# Side-chain substitutions in a minibinder for a UmuDC operon-like protein

The target is a bacterial UmuDC operon-like protein, possibly a single domain of it.

Target sequence: MQQCRLYNGDLLVVDSAEKPRHGDIVVASVQGEFTVKRLLLTPRLTLQPMNASWSPIYPDPDELDIFGVVTHIIHRPREMY

Starting binder: ESRGAVAVVIRRVEGIIQLILLQRDPEEPDPDVFRLIDVVSFDAGDPKAREYIRRFLDKNRDLIEDSEYEILFEAFEEVLQ

Backbone model:
């Protein structure tokens, strides 16, 4: 999945047994703040935002804690009227 | 009703299993930022591990659709193996 946006109502299943790879969507903590980003390893360690309107984060490897790889995104329909 | 995206994390660290529930933080301008809702930890070899998973899901049932409960339980159970 090359592009993925998070919508309200989505359910993410996250598994720490998966080794993070370039392009994976991950749940990570950066300085105590939980975030869901696309992990890029080359050319530079990058947490790419799921929303293109936001700037990437270039974390120090020592400050990045990856909790797991998003293995499923379940798109729930919003409540219909 | 209308709720932010939810991330359900199962994580193993040094023989300890963590079950973590995160929800998109509506107070954060960055839509990728999630806040911690609940966490539980237990020994990976604990014979009550399945009970702890069930209790965690039951406690947070308001964030989990009926159709998702068994899927999440089975996914978490697989990580225990």
């Amino acid at each position: 999945m090359q592009q993925c946006r998070l919508y309200n109502g989505d359910l993410l299943v996250v598994d720490s047994a998966e080794k993070p790879r370039h392009g994976d969507i991950v749940v990570a903590s950066v300085q105590g703040e939980f975030t869901v980003k696309r992990l890029l390893l080359t050319p530079r360690l990058t947490l790419q935002p799921m929303n293109a309107s936001w700037s990437p984060i270039y974390p120090d490897p020592d400050e990045l804690d990856i909790f797991g790889v998003v293995t499923h995104i379940i798109h729930r329909p919003r409540e219909m009227y | 009703e209308s709720r932010g995206a939810v991330a359900v994390v199962i994580r193993r660290v040094e023989g300890i299993i963590q079950l973590i529930l995160l929800q998109r933080d509506p107070e954060e301008p960055d839509p990728d930022v999630f806040r911690l809702i609940d966490v539980v930890s237990f020994d990976a070899g604990d014979p009550k591990a399945r009970e702890y998973i069930r209790r965690f899901l039951d406690k947070n049932r308001d964030l989990i659709e009926d159709s998702e409960y068994e899927i999440l339980f089975e996914a978490f159970e697989e990580v225990l193996q």

All structures and binding effects here are computed predictions that await experimental testing.

## V to N at position 8, R to M at position 24

In the binder's first strand, V8 pairs its backbone with target L12 and V14, while loop residue R24 grazes target N8. The candidate is predicted to be strongly deleterious. It cannot be placed reliably on the target, perhaps because asparagine is a poor strand former.

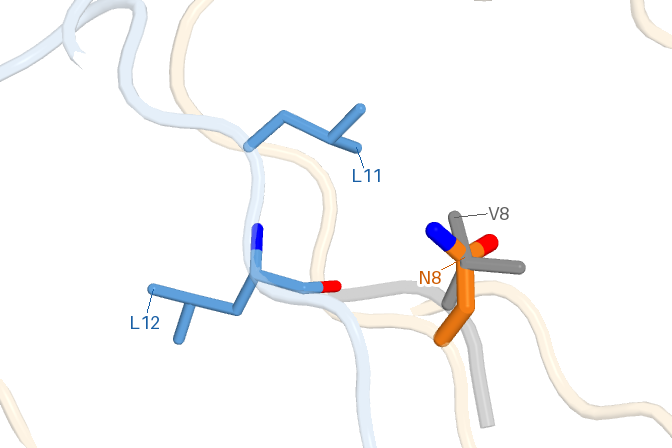
V to N at position 8 near target L11 and L12, overlaid on the earlier pose (old side chain gray, new orange, target blue). These views use one predicted model apiece and draw its polar contacts as dashes; only those that persist from model to model count as bonds in the text.

## L to F at position 22, P to M at 29, D to F at 32, E to P at 65

Binder L22, in the second strand, touches target F34. Among the binder's loops, P29 meets target W54, D32 forms a salt bridge with target K37, and E65 lies against target R76. Together the substitutions are predicted to be deleterious. Binder F22 and F32 find additional hydrophobic partners, but these may not repay the lost salt bridge and looser W54 contact.

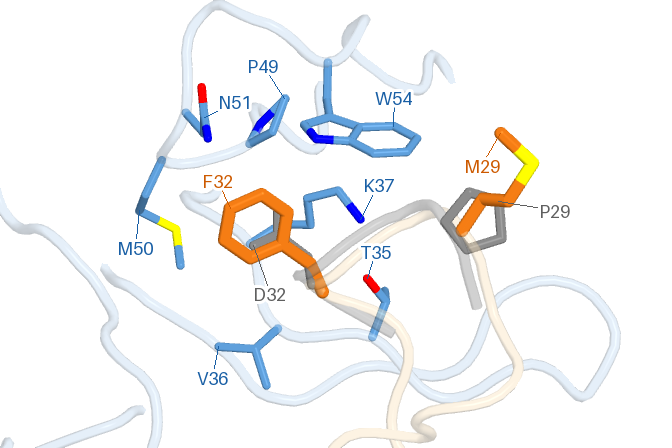
D to F at position 32 and P to M at 29, near target K37 and W54.

## R to H at position 11, E to R at position 65

Binder R11, in the first strand, contacts target S16 and F67 and pairs with target D65. Binder E65 rests against target R76. The prediction is beneficial, and this candidate becomes the current lead. H11 gives up the salt bridge, while binder R65 and R3 gain hydrogen bonds to the backbone of target G9. These may outweigh placing R65 near a like charge.

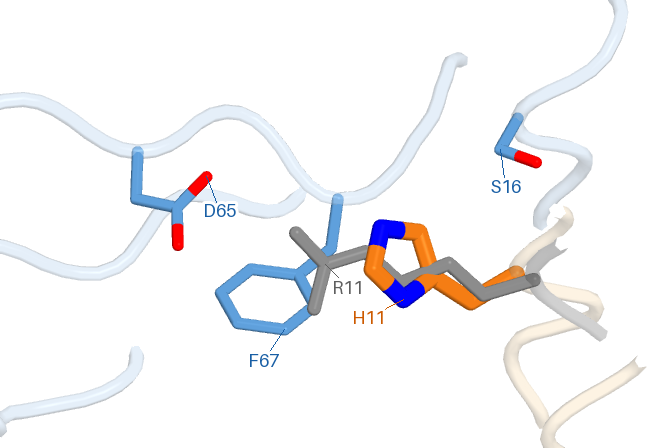
R to H at position 11, with target S16, D65 and F67.

## D to H at position 32, S to E at position 67

Binder D32 bridges to target K37, whereas S67, in the second helix, has no consistent partner. The predicted effect is neutral, so the lead stands. Binder H32 reaches target P49, N51 and W54, and E67 pairs with target R76. These gains may offset the salt bridges to K37 lost at binder positions 30 and 32.

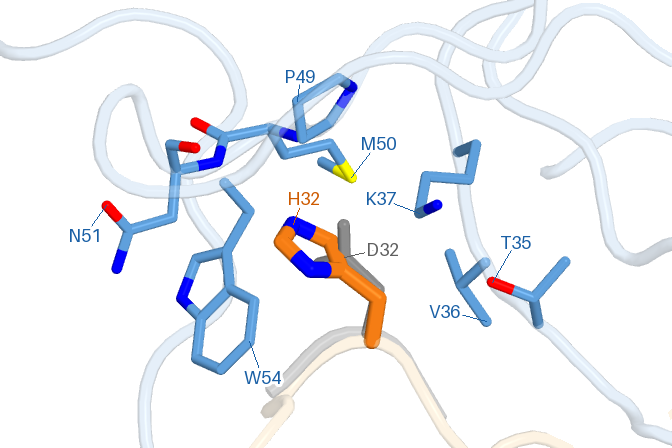
D to H at position 32, among target K37, M50, N51 and W54.

## D to H at position 32, A to S at position 75

Binder D32 again starts paired with target K37, and helix residue A75 makes no regular contact. This combination is predicted to be deleterious. Both K37 salt bridges disappear and S75 finds no partner, suggesting that histidine carries a cost that E67 previously offset.

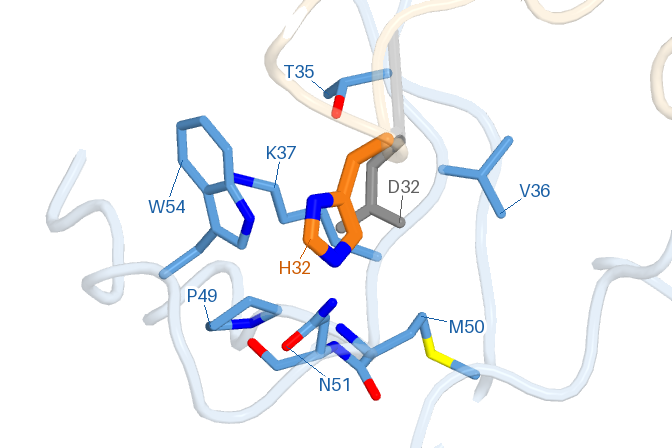
D to H at position 32, beside target T35, V36 and K37.

## A to L at position 7, R to L at 24, P to V at 31, V to L at 33

Binder A7 touches target L12, and R24 hydrogen-bonds to target L6 and N8. Binder P31 meets target N51 and W54, and V33 meets target E33. A strongly deleterious effect is predicted. Although binder L7 extends to target V14, all the substituted loop residues disengage, which probably dominates.

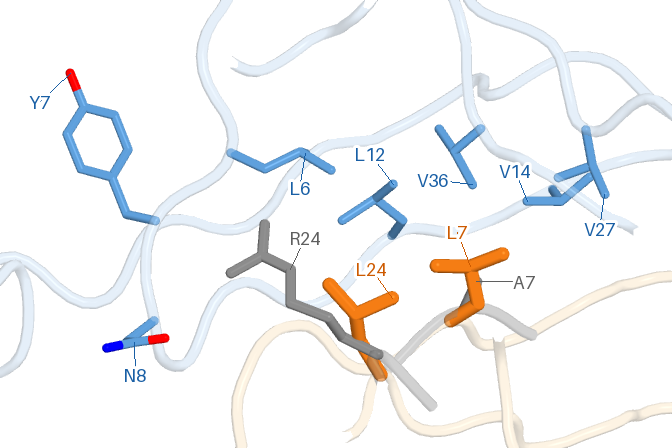
A to L at position 7 and R to L at 24, near target L6, N8, L12 and V14.

## L to W at position 22, D to F at position 32

Binder L22 sits against target F34, and D32 against target K37 and M50. The pair is predicted to be highly deleterious, and no dependable binding mode emerges. Tryptophan may be too bulky here, and phenylalanine again removes the charge facing K37.

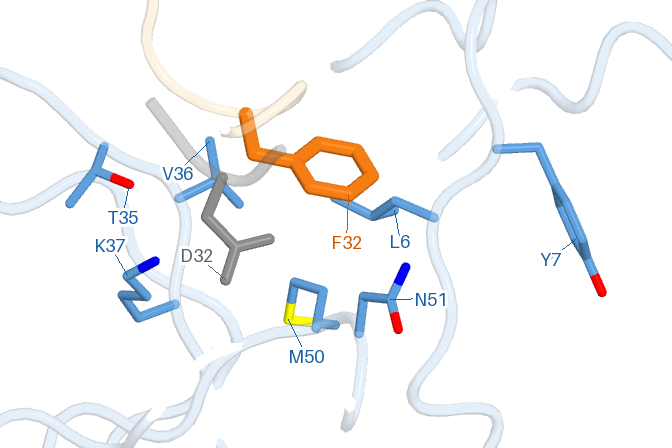
D to F at position 32, near target V36, K37 and M50.

## V to S at position 6, F to L at position 34

Binder V6 pairs with target D10 and L12 and touches L11. Binder F34, in a loop, contacts target L6 and V36 and bonds to the backbone of target F34. These substitutions are predicted to be beneficial and are carried forward. S6 keeps the L12 pairing, L34 keeps its backbone bond and V36 contact, and binder D32 now touches V36. Contacts are mostly lost, so they do not explain the improvement.

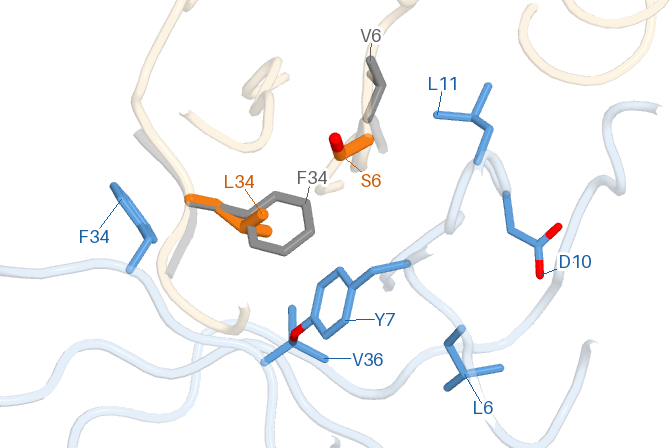
F to L at position 34 and V to S at 6, with target L6, D10, L11 and V36.

## R to G at position 3, I to V at position 64

Neither binder loop residue engages the target consistently in the current lead. The predicted outcome is deleterious. The binder's N-terminus gains bonds to target N8 and G9, but binder V9, H11 and I20 all leave target F67, plausibly the greater loss.

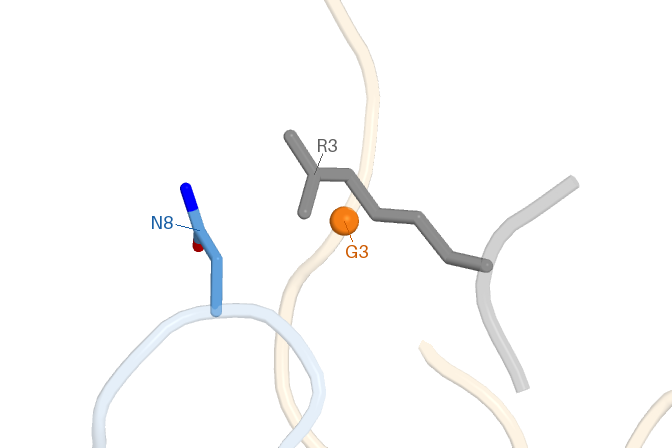
R to G at position 3 near target N8, with the old binder overlaid on the new pose.

## S to A at position 6, I to L at 10, R to Y at 65, I to V at 71

Binder S6 pairs with target L12, and I10 pairs with target V14 and S16 while touching D15. Binder R65 lies against target R76, and helix residue I71 against target I74. The candidate is predicted to be deleterious. Most contacts survive, but L10 loses D15 and is a weaker strand former than isoleucine, which may contribute.

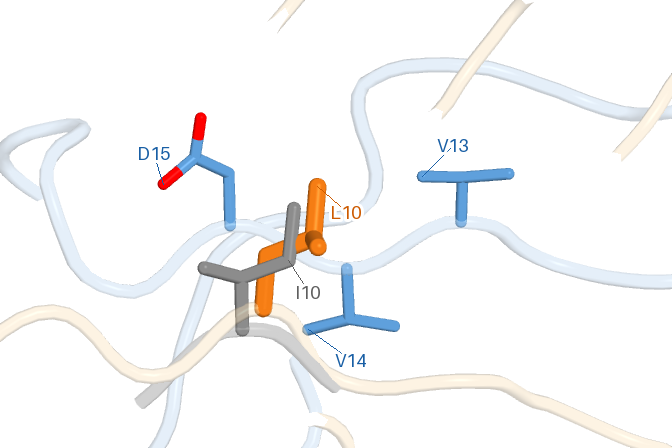
I to L at position 10, beside target V13, V14 and D15.

## G to P at position 4, V to A at 8, V to I at 33, L to F at 72

Binder G4 brushes target R76, and V33 skims target E33 to T35. Binder V8 pairs with target L12 and V14, and helix residue L72 touches target L11. The prediction is strongly deleterious, with the binder's placement uncertain. Losing the strand-favoring V8 is again a suspect, though it is never changed alone.

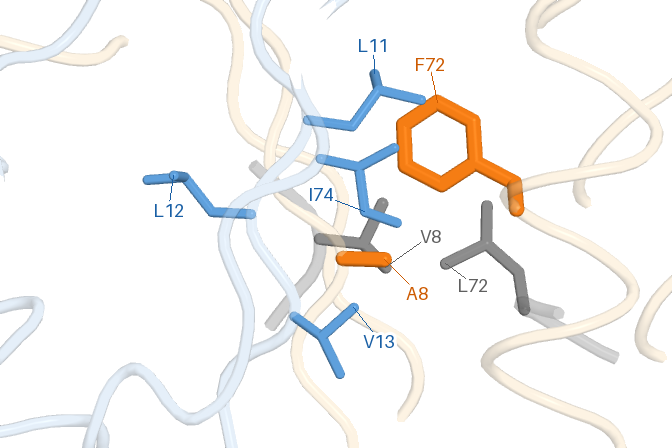
V to A at position 8 and L to F at 72, near target L11, L12, V13 and I74.

## P to Q at position 31, L to W at position 72

Binder P31 rests on target W54, and L72 on target L11. This candidate is predicted to be markedly deleterious. W72 still reaches L11, but Q31 leaves W54 and binder I20 leaves target F67. Proline may hold its loop in shape against the tryptophan ring.

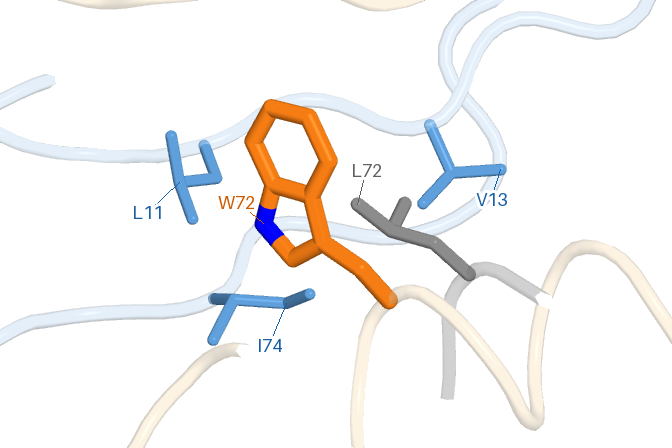
L to W at position 72, with target L11, V13 and I74.

## G to L at position 4, A to L at 5, A to S at 75, E to R at 78

Binder G4 grazes target R76, to which A5 makes a backbone hydrogen bond. Helix residues A75 and E78 have no lasting partners. The substitutions are predicted to be strongly beneficial, giving a new lead.

Binder L5 nestles against target L6, D10 and L12 and bonds through its backbone to N8, while L4 makes only glancing contact. Binder S75 hydrogen-bonds to target D15, and R78 forms a salt bridge with it. Hydrophobic burial and charge pairing probably both help. S75 found no partner earlier, so its role may depend on these accompanying changes.

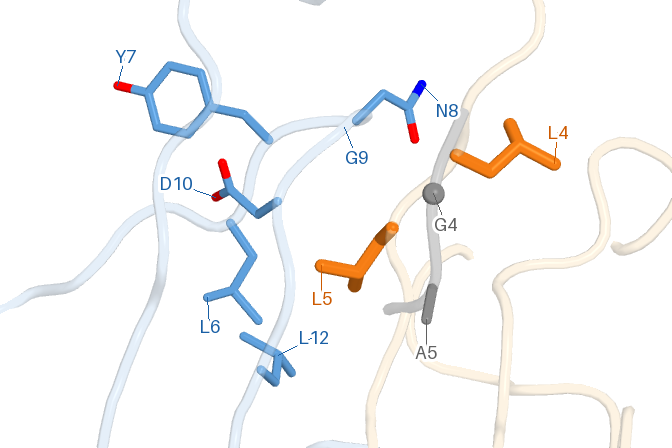
A to L at position 5 and G to L at 4, near target L6, N8, D10 and L12, with the old binder overlaid on the new pose.

## L to M at position 4, L to S at position 5

Binder L4 skims target N8 to D10, while L5 lies against target L6, D10 and L12. A strongly deleterious result is predicted. M4 stays peripheral, and S5 trades the hydrophobic contacts for a hydrogen bond to target G9, apparently a poor exchange.

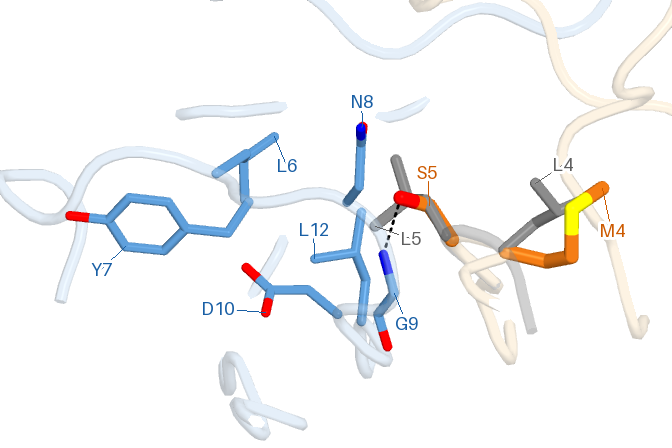
L to S at position 5 and L to M at 4, near target L6, G9 and L12.

## S to R at position 6, H to R at position 11

Binder S6 pairs with target D10 and L12, and H11 touches target F67. The effect is predicted to be deleterious. R6 bonds to target G9, and R11 recovers its salt bridge with target D65. However, binder V9 loses target V27 and F67, and L5 its bond to target N8, suggesting a less snug strand.

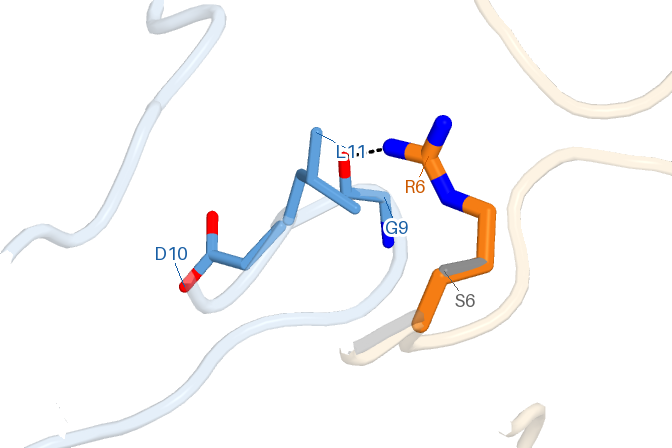
S to R at position 6, with target G9, D10 and L11.

## Q to E at position 18, E to D at position 28

Binder Q18, in the second strand, brushes target F67, and loop residue E28 sits near the like-charged target E33. The candidate is predicted to be sharply deleterious. Local contacts are unchanged and do not explain this, although binder V9 again loses target V27 and F67.

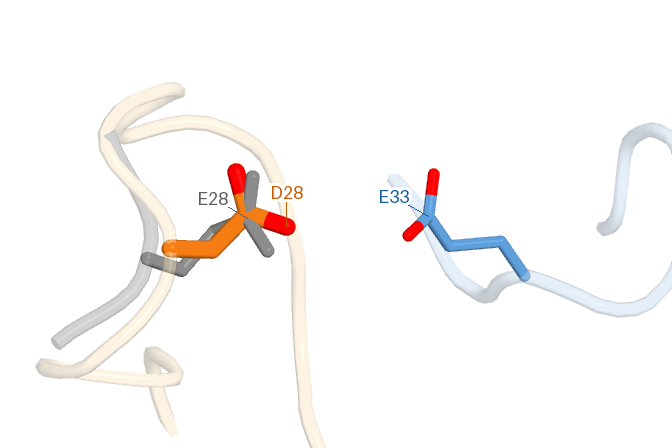
E to D at position 28, near target E33.

## L to N at position 5, L to F at position 63

Binder L5 contacts target L6, D10 and L12, and loop residue L63 bonds through its backbone to target R76. This pair is predicted to be strongly deleterious. F63 keeps its bond, but N5 offers only a hydrogen bond to target D10. As with serine, losing the hydrophobic side chain is the likely cause.

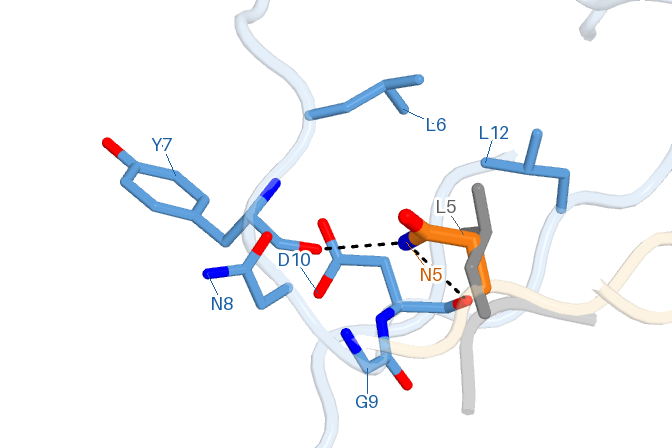
L to N at position 5, near target L6, D10 and L12.

## What the target favors

The best design is the lead that introduces L4, L5, S75 and R78, retaining S6, H11, L34 and R65. It is predicted to bind far better than the starting binder.

Final binder: ESRLLSAVVIHRVEGIIQLILLQRDPEEPDPDVLRLIDVVSFDAGDPKAREYIRRFLDKNRDLIRDSEYEILFESFERVLQ

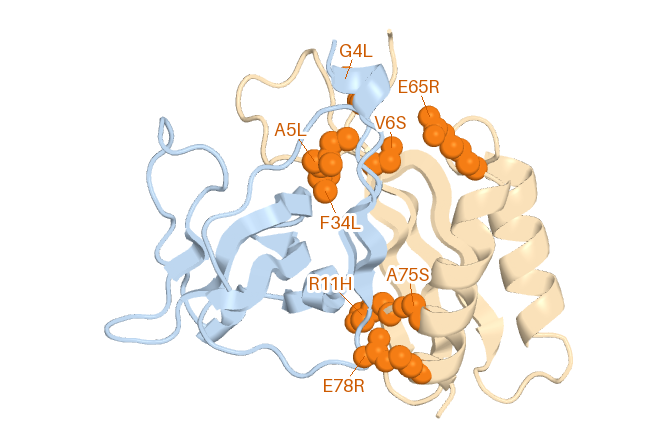
The final complex, with the target pale blue, the binder pale orange and substituted side chains as orange spheres.

The predictions favor a binder strand, positions 6 to 12, paired along target D10 to S16, with β-branched residues at 8 and 10. Binder position 5 suits leucine against target L6 and L12, while V9, H11 and I20 cover target F67, and I71 and L72 meet target V13.

Around this core, the predictions favor binder P29 and P31 against target W54, aspartates at 30 and 32 facing target K37, R24 bonding to target N8, and S75 and R78 facing target D15.

They disfavor small polar residues at binder position 5, replacement of V8 or P31, and aromatics at 22 or 72. Because every candidate combines substitutions, these preferences remain inferences.